The starting design is a nanobody (VHH) that sits against a largely helical surface of its target, an anti-sigma factor. Every statement about binding here comes from computed structures and computed outcomes, with nothing measured.

Target sequence: MATVELRFSALPEHVRTARLVAAAVARRAGVDEAVLDEVRLAVGEACTRAVGLHQHVGITAPVKVSLIEEEKQFSIEVGDEAPHAVPGVKTSGDAVDELEAEEDEMGLAVISGLVDDVEVSAGEDGGLIRMTWPTASAVLPPI

Starting design: QVQLVESGGGLVQPGRSLRLSCAASGYTIEDAVMAWYRQAPGKQRELVASIFTSGVTNYADSVKGRFTISRDNGKNTVYLQMNSLKPEDTAVYYCNVGYNNYWGQGTQVTVSS

Modelled complex:
Amino acid sequence: MATVELRFSALPEHVRTARLVAAAVARRAGVDEAVLDEVRLAVGEACTRAVGLHQHVGITAPVKVSLIEEEKQFSIEVGDEAPHAVPGVKTSGDAVDELEAEEDEMGLAVISGLVDDVEVSAGEDGGLIRMTWPTASAVLPPI
Amino acid sequence: QVQLVESGGGLVQPGRSLRLSCAASGYTIEDAVMAWYRQAPGKQRELVASIFTSGVTNYADSVKGRFTISRDNGKNTVYLQMNSLKPEDTAVYYCNVGYNNYWGQGTQVTVSS
């Protein structure tokens, strides 16, 4: 198991670099060429969300991306430090809160459409999106 | 400083078309989720359309098939093509960077016979 961690300031221009690195590492890990575009797009959506959450709340801490190579799978974890909903407590519902929840739900739905194996966890210290792809057997790429 | 400047609103008759533009500066829209919202008098602001970094689009049910969101990364600009306009589409239209609190000042669209 090999892990690469990227930490970048919450600025949209760093999302492009994260997408490129993630796709390159996924290819090296043996993720099927046919889904590398989906890896790039899914990482882009997840990182864009994390950057936006940090900027919205005013968090200066970096966004974290972990690229986790295992024997039969490759995983990408995108972490943020924004506070997520307190369990069991519902904020008084004004229109702004409902729009933000709807937007987040749509963003997570987009990621779930790109990646079959997605896990989302959240707490008062931050959130995490874990995306997992199977890796192929060691088949050398064609010339 | 992030700025979003909407344009292209106006007074039009029902059934006609308008194209709204949102020019962004200080923010690169290529790596952002971009959205259009609208607010009619006496109503709460509502989502009209969004375009995700993947190119996936989402629309409110009331505008599906009539409105199209798109973007031009080279011009750092987002568009809303509004066809078959109805009086119910009368509102101030706002551009927004998704997940963020960056909003434009809005452009008025009035659909009236």

Numbering is sequential along each chain and follows no antibody scheme. The binder's CDR1 lies by target Pro12, Arg16 and Arg19. CDR2 hydrogen-bonds to target Glu45 and rests on Met106, Gly107 and Val110, while CDR3 reaches target Arg49, Gly52, His56 and Glu103. Framework side chains also touch target Leu99 and Met106. Each variant carries substitutions in the incumbent, the best binder design so far, and is compared with it.

## Variant 1

The substitution p.Tyr99Ala removes a CDR3 ring from a residue that packs against target Arg49, Gly52 and Glu103, with a backbone hydrogen bond to the last. Were the binder to take it on, the predicted result would be a large loss of binding. No reliable pose emerges, probably because a methyl group cannot span the surface that tyrosine covers.

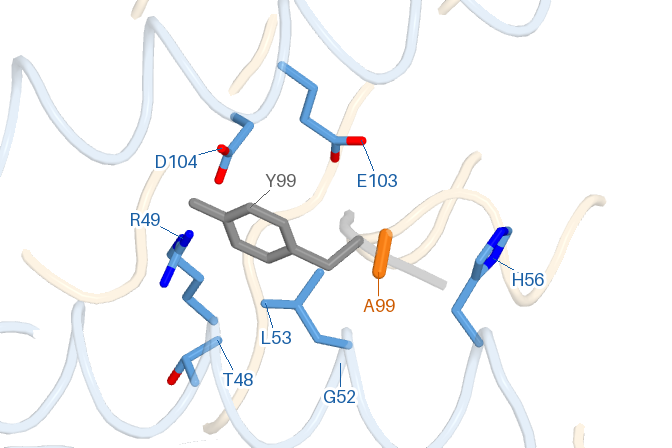
Close-up of p.Tyr99Ala overlaid on the incumbent's pose near target Arg49, Gly52 and Glu103, with the old side chain gray, the new one orange and target residues blue. The close-ups each come from a single predicted structure, whose polar contacts are dashed; only those that persist from model to model count as bonds in the text.

## Variant 2

In CDR1, p.Tyr27Trp enlarges an aromatic side chain that rests on target Pro12. The modelled interface is likely far worse than the incumbent's, and the binder cannot be placed with confidence. Aromatic rings generally pair well with proline, so the indole may simply be too bulky here.

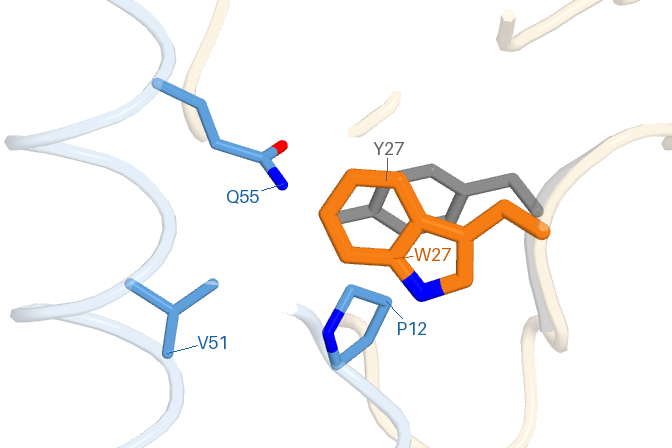
The p.Tyr27Trp substitution overlaid on the incumbent's pose, with target Pro12, Val51 and Gln55.

## Variant 3

The substitution p.Val33Ala shortens a CDR1 residue that only grazes target Glu45 and Thr48. The variant's predicted affinity probably sinks far below the incumbent's, and its docking becomes uncertain. Such light contacts do not explain so large an effect; valine may support the neighbouring loops.

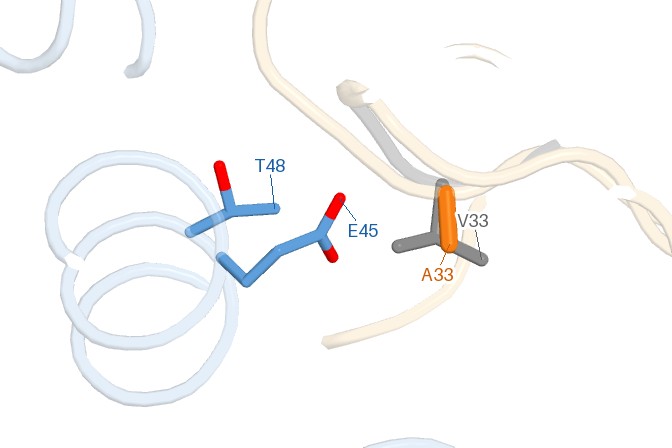
The p.Val33Ala substitution overlaid on the incumbent's pose, beside target Glu45 and Thr48.

## Variant 4

With p.Asp31Glu, an acidic CDR1 side chain grows by a methylene group. The aspartate packs on target Pro12, forms salt bridges with Arg16 and Arg19, and makes a backbone hydrogen bond to Thr48. This change is predicted to improve binding, and the variant becomes the incumbent.

Of those contacts, Glu31 clearly retains only the salt bridge to target Arg19. Its longer reach may suit that pairing, but the contacts alone do not account for the gain.

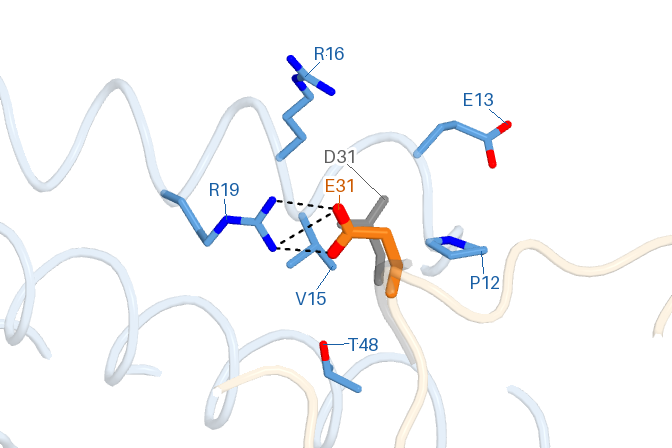
Close-up of p.Asp31Glu among target Pro12, Arg16, Arg19 and Thr48.

## Variant 5

Here p.Asn58Leu accompanies p.Tyr99His. Asn58 in CDR2 lies against target Met106, and Tyr99 against target Arg49, Gly52 and Glu103. The computed interface is likely much poorer than the incumbent's, with no dependable pose. A smaller, more polar ring at position 99 could repeat the problem seen with alanine, but the leucine's share cannot be separated.

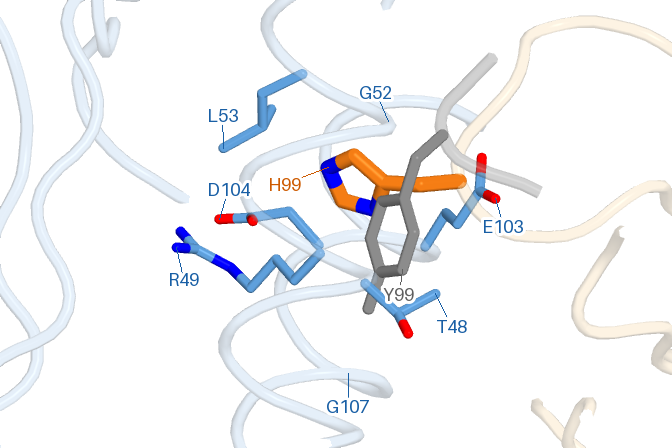
Close-up of p.Tyr99His with target Arg49, Gly52 and Glu103.

## Variant 6

The substitution p.Met34Val puts a short, branched side chain at a CDR1 position with no stable target contact. Predicted affinity probably falls well below the incumbent's, and no convincing complex forms. The interface offers no explanation. This position usually points into a nanobody's core, where valine might disturb the packing beneath the loop.

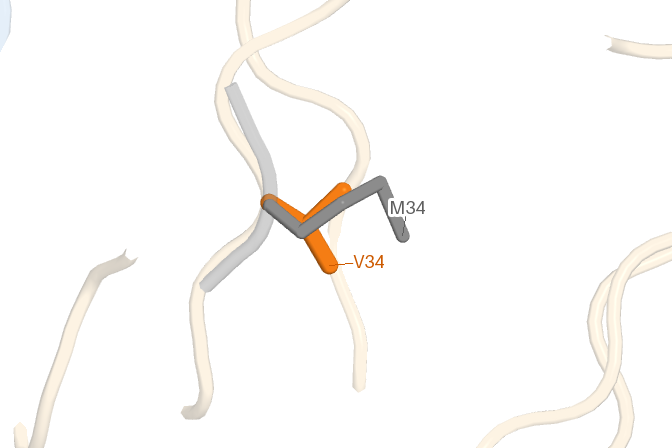
The p.Met34Val substitution overlaid on the incumbent's pose, with no target residue near enough to draw.

## Variant 7

In CDR2, p.Thr53Trp replaces a threonine that hydrogen-bonds to target Glu45 through both backbone and side chain, and packs on target Thr48. Adopting it would bring a severe loss of predicted binding. The pose is unresolved. Tryptophan lacks the hydroxyl and probably crowds a loop that must approach the carboxylate closely.

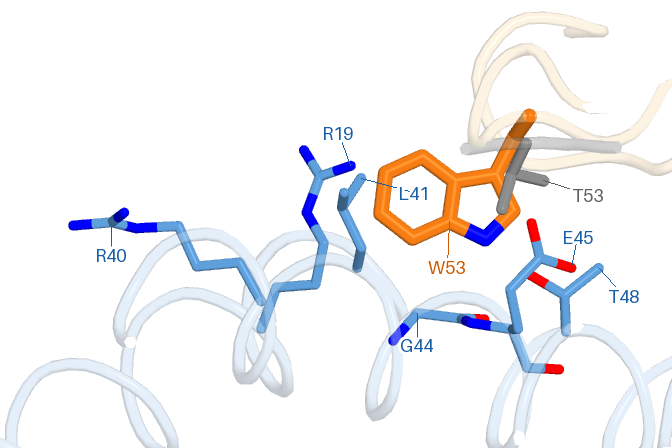
Close-up of p.Thr53Trp with target Leu41, Glu45 and Thr48.

## Variant 8

The pair p.Thr53His and p.Ser54Tyr introduces rings at adjacent CDR2 positions. Both original residues hydrogen-bond to target Glu45; Thr53 also contacts target Thr48, and Ser54 target Leu41. The predicted interface is likely far inferior to the incumbent's and has no settled geometry. Both newcomers can donate hydrogen bonds, but probably not at the short reach this site needs. Their individual effects are unknown.

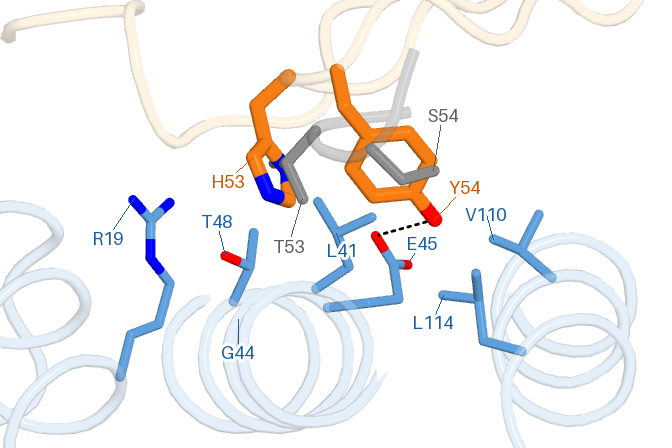
Close-up of p.Thr53His and p.Ser54Tyr with target Leu41, Glu45 and Thr48.

## Variant 9

The substitution p.Val33Ser places a small polar residue where valine brushes target Glu45 and Thr48. The variant's modelled affinity probably drops below the incumbent's. Ser33 touches the same residues just as lightly, while a hydrogen bond from binder Tyr102 to target Gln55 disappears. Together with the alanine result, this suggests that valine's branched bulk helps position the binder.

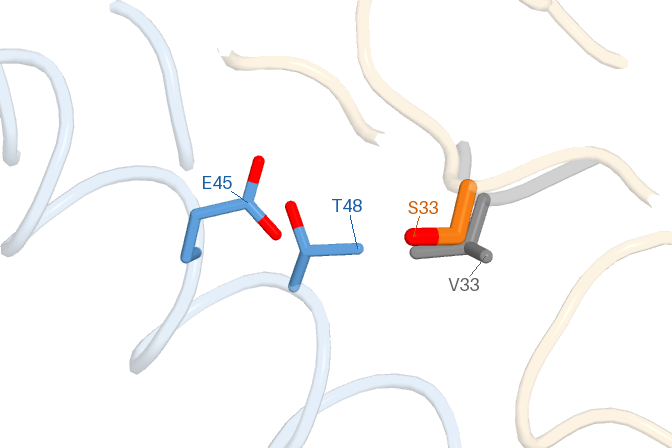
Close-up of p.Val33Ser beside target Glu45 and Thr48.

## Variant 10

In CDR3, p.Gly98Ile adds a hydrophobic side chain where glycine scarcely reaches target Glu103. Were the binder to take it on, the expected result would be improved binding, so it is carried forward alongside Glu31.

Ile98 packs against target Glu103. Binder Tyr37 gains a hydrogen bond to that glutamate, and binder Ser50 now rests on target Met106. In exchange, binder Tyr99 loses its backbone bond to the glutamate, and binder Gln44 leaves target Ala95. Isoleucine plausibly fills a gap beside the glutamate's aliphatic stem and stiffens the loop.

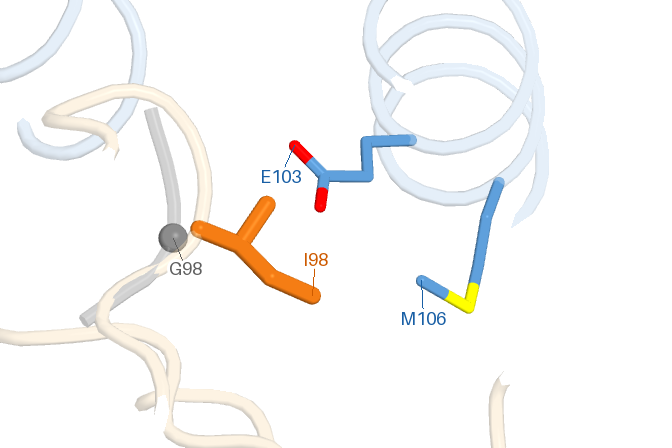
Close-up of p.Gly98Ile with target Glu103 and Met106.

## Variant 11

This variant combines p.Asn96Gly and p.Tyr99Pro in CDR3. Asn96 is in marginal contact with target Glu103, and Tyr99 now packs on target Arg49 and Gly52. The computed interface is likely far worse than the incumbent's, and no trustworthy placement is found. Glycine could loosen the loop's base, while proline removes the aromatic ring and constrains the backbone. Either might be responsible.

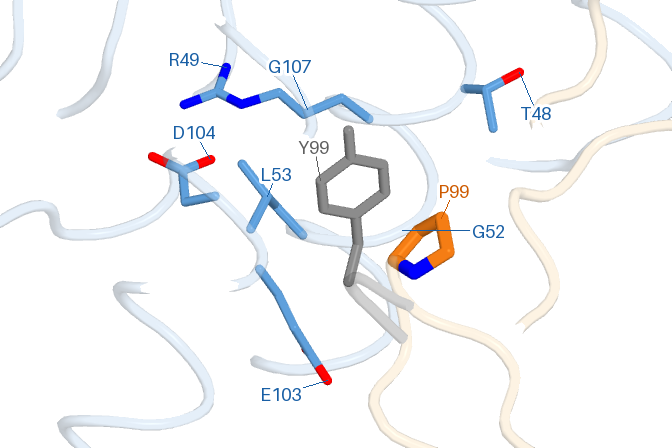
The p.Tyr99Pro substitution overlaid on the incumbent's pose, near target Arg49 and Gly52.

## Variant 12

The substitution p.Phe52Tyr adds a hydroxyl to the CDR2 ring that lies across target Glu45, Met106, Gly107 and Val110. Predicted affinity probably sinks far below the incumbent's.

Tyr52 keeps those contacts and hydrogen-bonds to the backbone of target Glu103, while binder Tyr99 gains contact with target Asp104. However, binder Leu47 and Ser50 come away from target Met106, and binder Asn100 from target Gly52. Accommodating the hydroxyl seems to shift the binder, costing more in packing than the new bond repays.

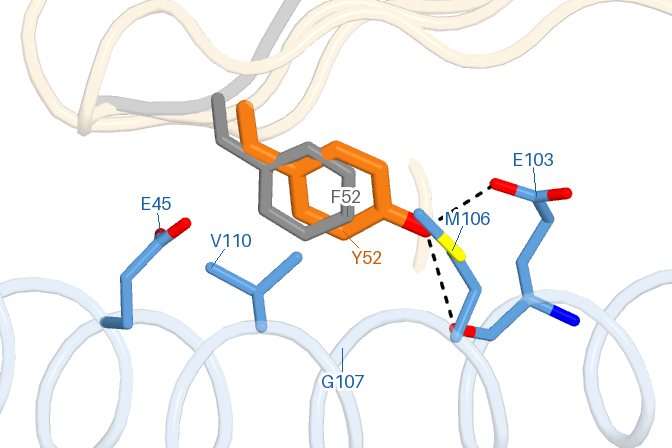
Close-up of p.Phe52Tyr with target Glu45, Glu103, Met106, Gly107 and Val110.

## Variant 13

With p.Ser50Asn, an amide replaces the small CDR2 side chain resting on target Met106. The predicted consequence is a large loss of binding.

Asn50 only skims target Glu103 and Met106. Binder Leu47 picks up target Glu103, and binder Tyr99 gains packing on target Leu53 and a backbone bond to His56. Meanwhile, binder Ser54 loses a hydrogen bond to target Glu45, and binder Asn100 loses its contacts with target Gly52 and Gln55. The larger side chain may nudge both loops out of register.

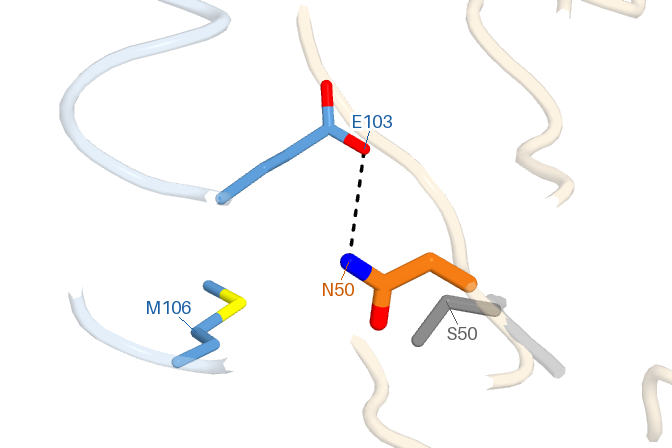
Close-up of p.Ser50Asn with target Glu103 and Met106.

## Variant 14

The substitutions p.Thr53Val and p.Tyr99Ile alter the threonine bonded to target Glu45 and the tyrosine lying on target Arg49 and Gly52. The modelled interface is likely much weaker than the incumbent's, with no credible pose. Valine matches threonine's shape but lacks its hydroxyl, and isoleucine offers no flat ring. Both losses could matter, and neither is isolated.

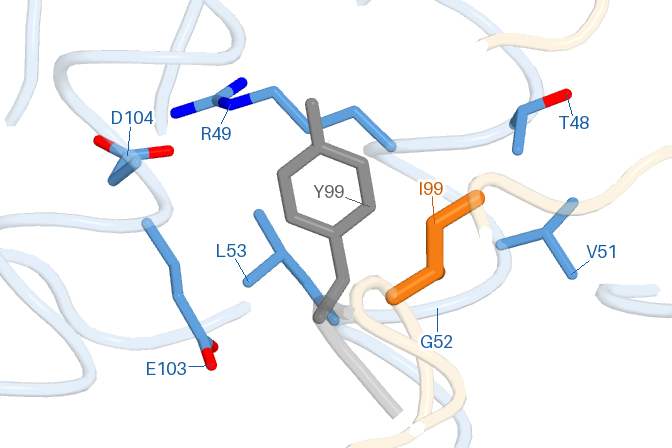
The p.Tyr99Ile substitution overlaid on the incumbent's pose, with target Arg49, Gly52 and Glu103.

## Variant 15

Together, p.Ser50Asp and p.Asn100Asp add negative charge. Ser50 contacts target Met106, while Asn100 in CDR3 packs on target Gly52, hydrogen-bonds to Gln55 and makes a backbone bond to His56. Computed affinity probably falls far below the incumbent's, and the binder's position is uncertain. A carboxylate at position 50 would lie near both the nonpolar methionine and target Glu103, a plausible penalty, although Asp100 may also contribute.

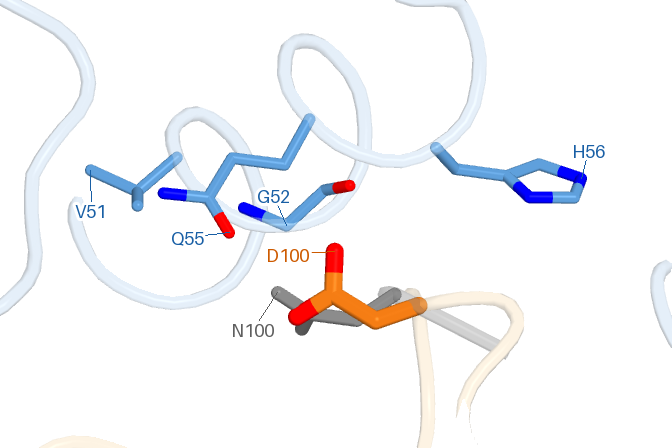
The p.Asn100Asp substitution overlaid on the incumbent's pose, with target Gly52, Gln55 and His56.

## Variant 16

This variant pairs p.Glu31Phe with p.Asn101Ser. In the incumbent, Glu31 packs on target Pro12 and Val15 and forms a salt bridge with Arg19; Asn101 in CDR3 rests on target His56. Taking on both is predicted to improve binding, and the variant becomes the incumbent.

Phe31 gives up the salt bridge but packs on target Pro12, Val15 and Arg16, with a backbone hydrogen bond to Thr48. Ser101 still contacts target His56. Binder Thr28 now meets target Pro12, and binder Glu30 regains a salt bridge with target Arg16. A ring plausibly suits this partly nonpolar patch, but the gain belongs to the pair, since neither substitution is tested alone.

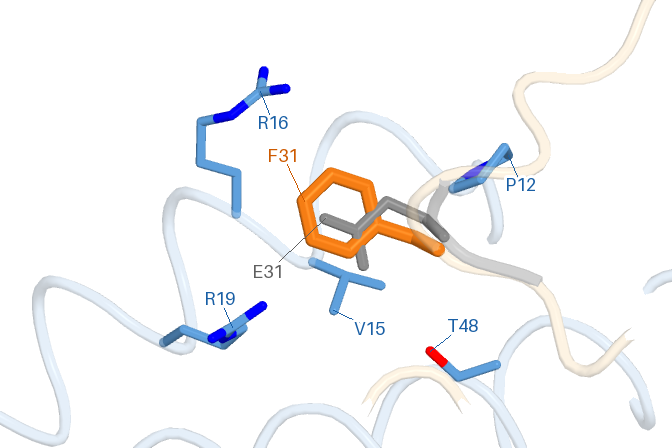
Close-up of p.Glu31Phe with target Pro12, Val15, Arg16, Arg19 and Thr48.

## Variant 17

The substitution p.Asn100Ser shortens the CDR3 residue that contacts target Gly52, Gln55 and His56. The predicted interface is likely about equal to that of the incumbent, which is retained. Ser100 loses the hydrogen bond to target Gln55 but keeps the packing on Gly52 and the backbone bond to His56, suggesting that the side-chain bond adds little.

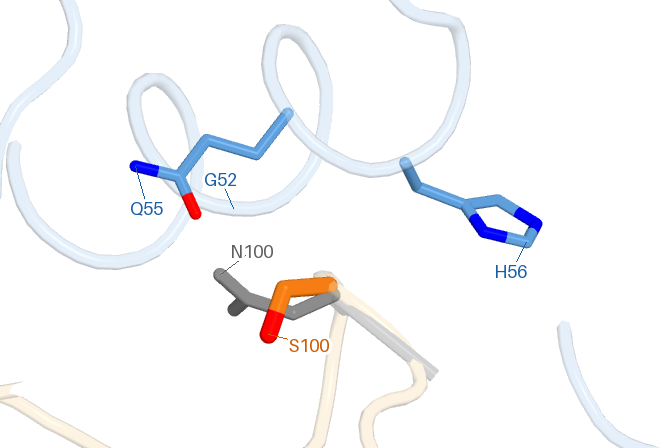
Close-up of p.Asn100Ser with target Gly52, Gln55 and His56.

## The resulting design

Variant 16 is the best overall. It differs from the start by p.Asp31Phe (reached through glutamate), p.Gly98Ile and p.Asn101Ser. Its interface is modelled with confidence, and its predicted binding is far better than that of the starting design.

Final design: QVQLVESGGGLVQPGRSLRLSCAASGYTIEFAVMAWYRQAPGKQRELVASIFTSGVTNYADSVKGRFTISRDNGKNTVYLQMNSLKPEDTAVYYCNVIYNSYWGQGTQVTVSS

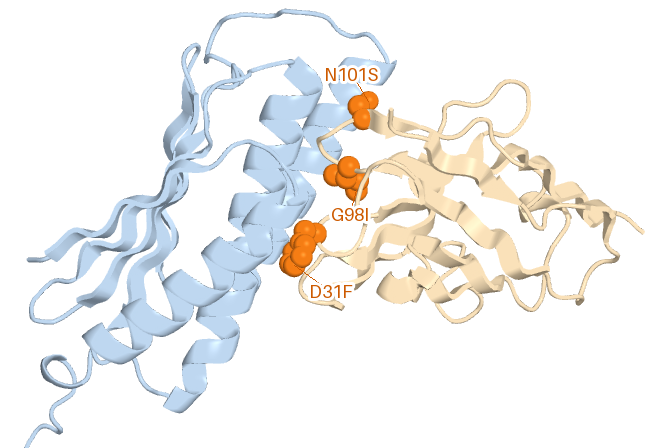
The whole final complex, with the target pale blue, the binder pale orange and the side chains that differ from the start as orange spheres.

The predictions favor small hydroxyl-bearing residues at binder positions 53 and 54, which hold target Glu45. Beside them, they favor phenylalanine at 52 over target Met106, Gly107 and Val110, and a compact serine at 50. In CDR3, they favor isoleucine at 98 against target Glu103, which framework Tyr37 also engages, and tyrosine at 99 across target Arg49 and Gly52. Serine is accommodated at binder positions 100 and 101.

Around target Pro12, Val15 and Arg16, the preferred design presents Tyr27, an acidic Glu30 and an aromatic Phe31, the last supported only in combination with Ser101. Binder Val33 and Met34 appear worth keeping despite little or no target contact.

The models disfavor extra bulk at binder positions 27, 50 and 53, a hydroxyl on the ring at 52, and smaller residues at 33 and 34. Every variant lacking Tyr99 is also predicted to fare much worse. Overall, the predictions favor filling unused space while preserving the close fit of CDR2, and they discourage new hydrogen bonds gained at the expense of existing packing.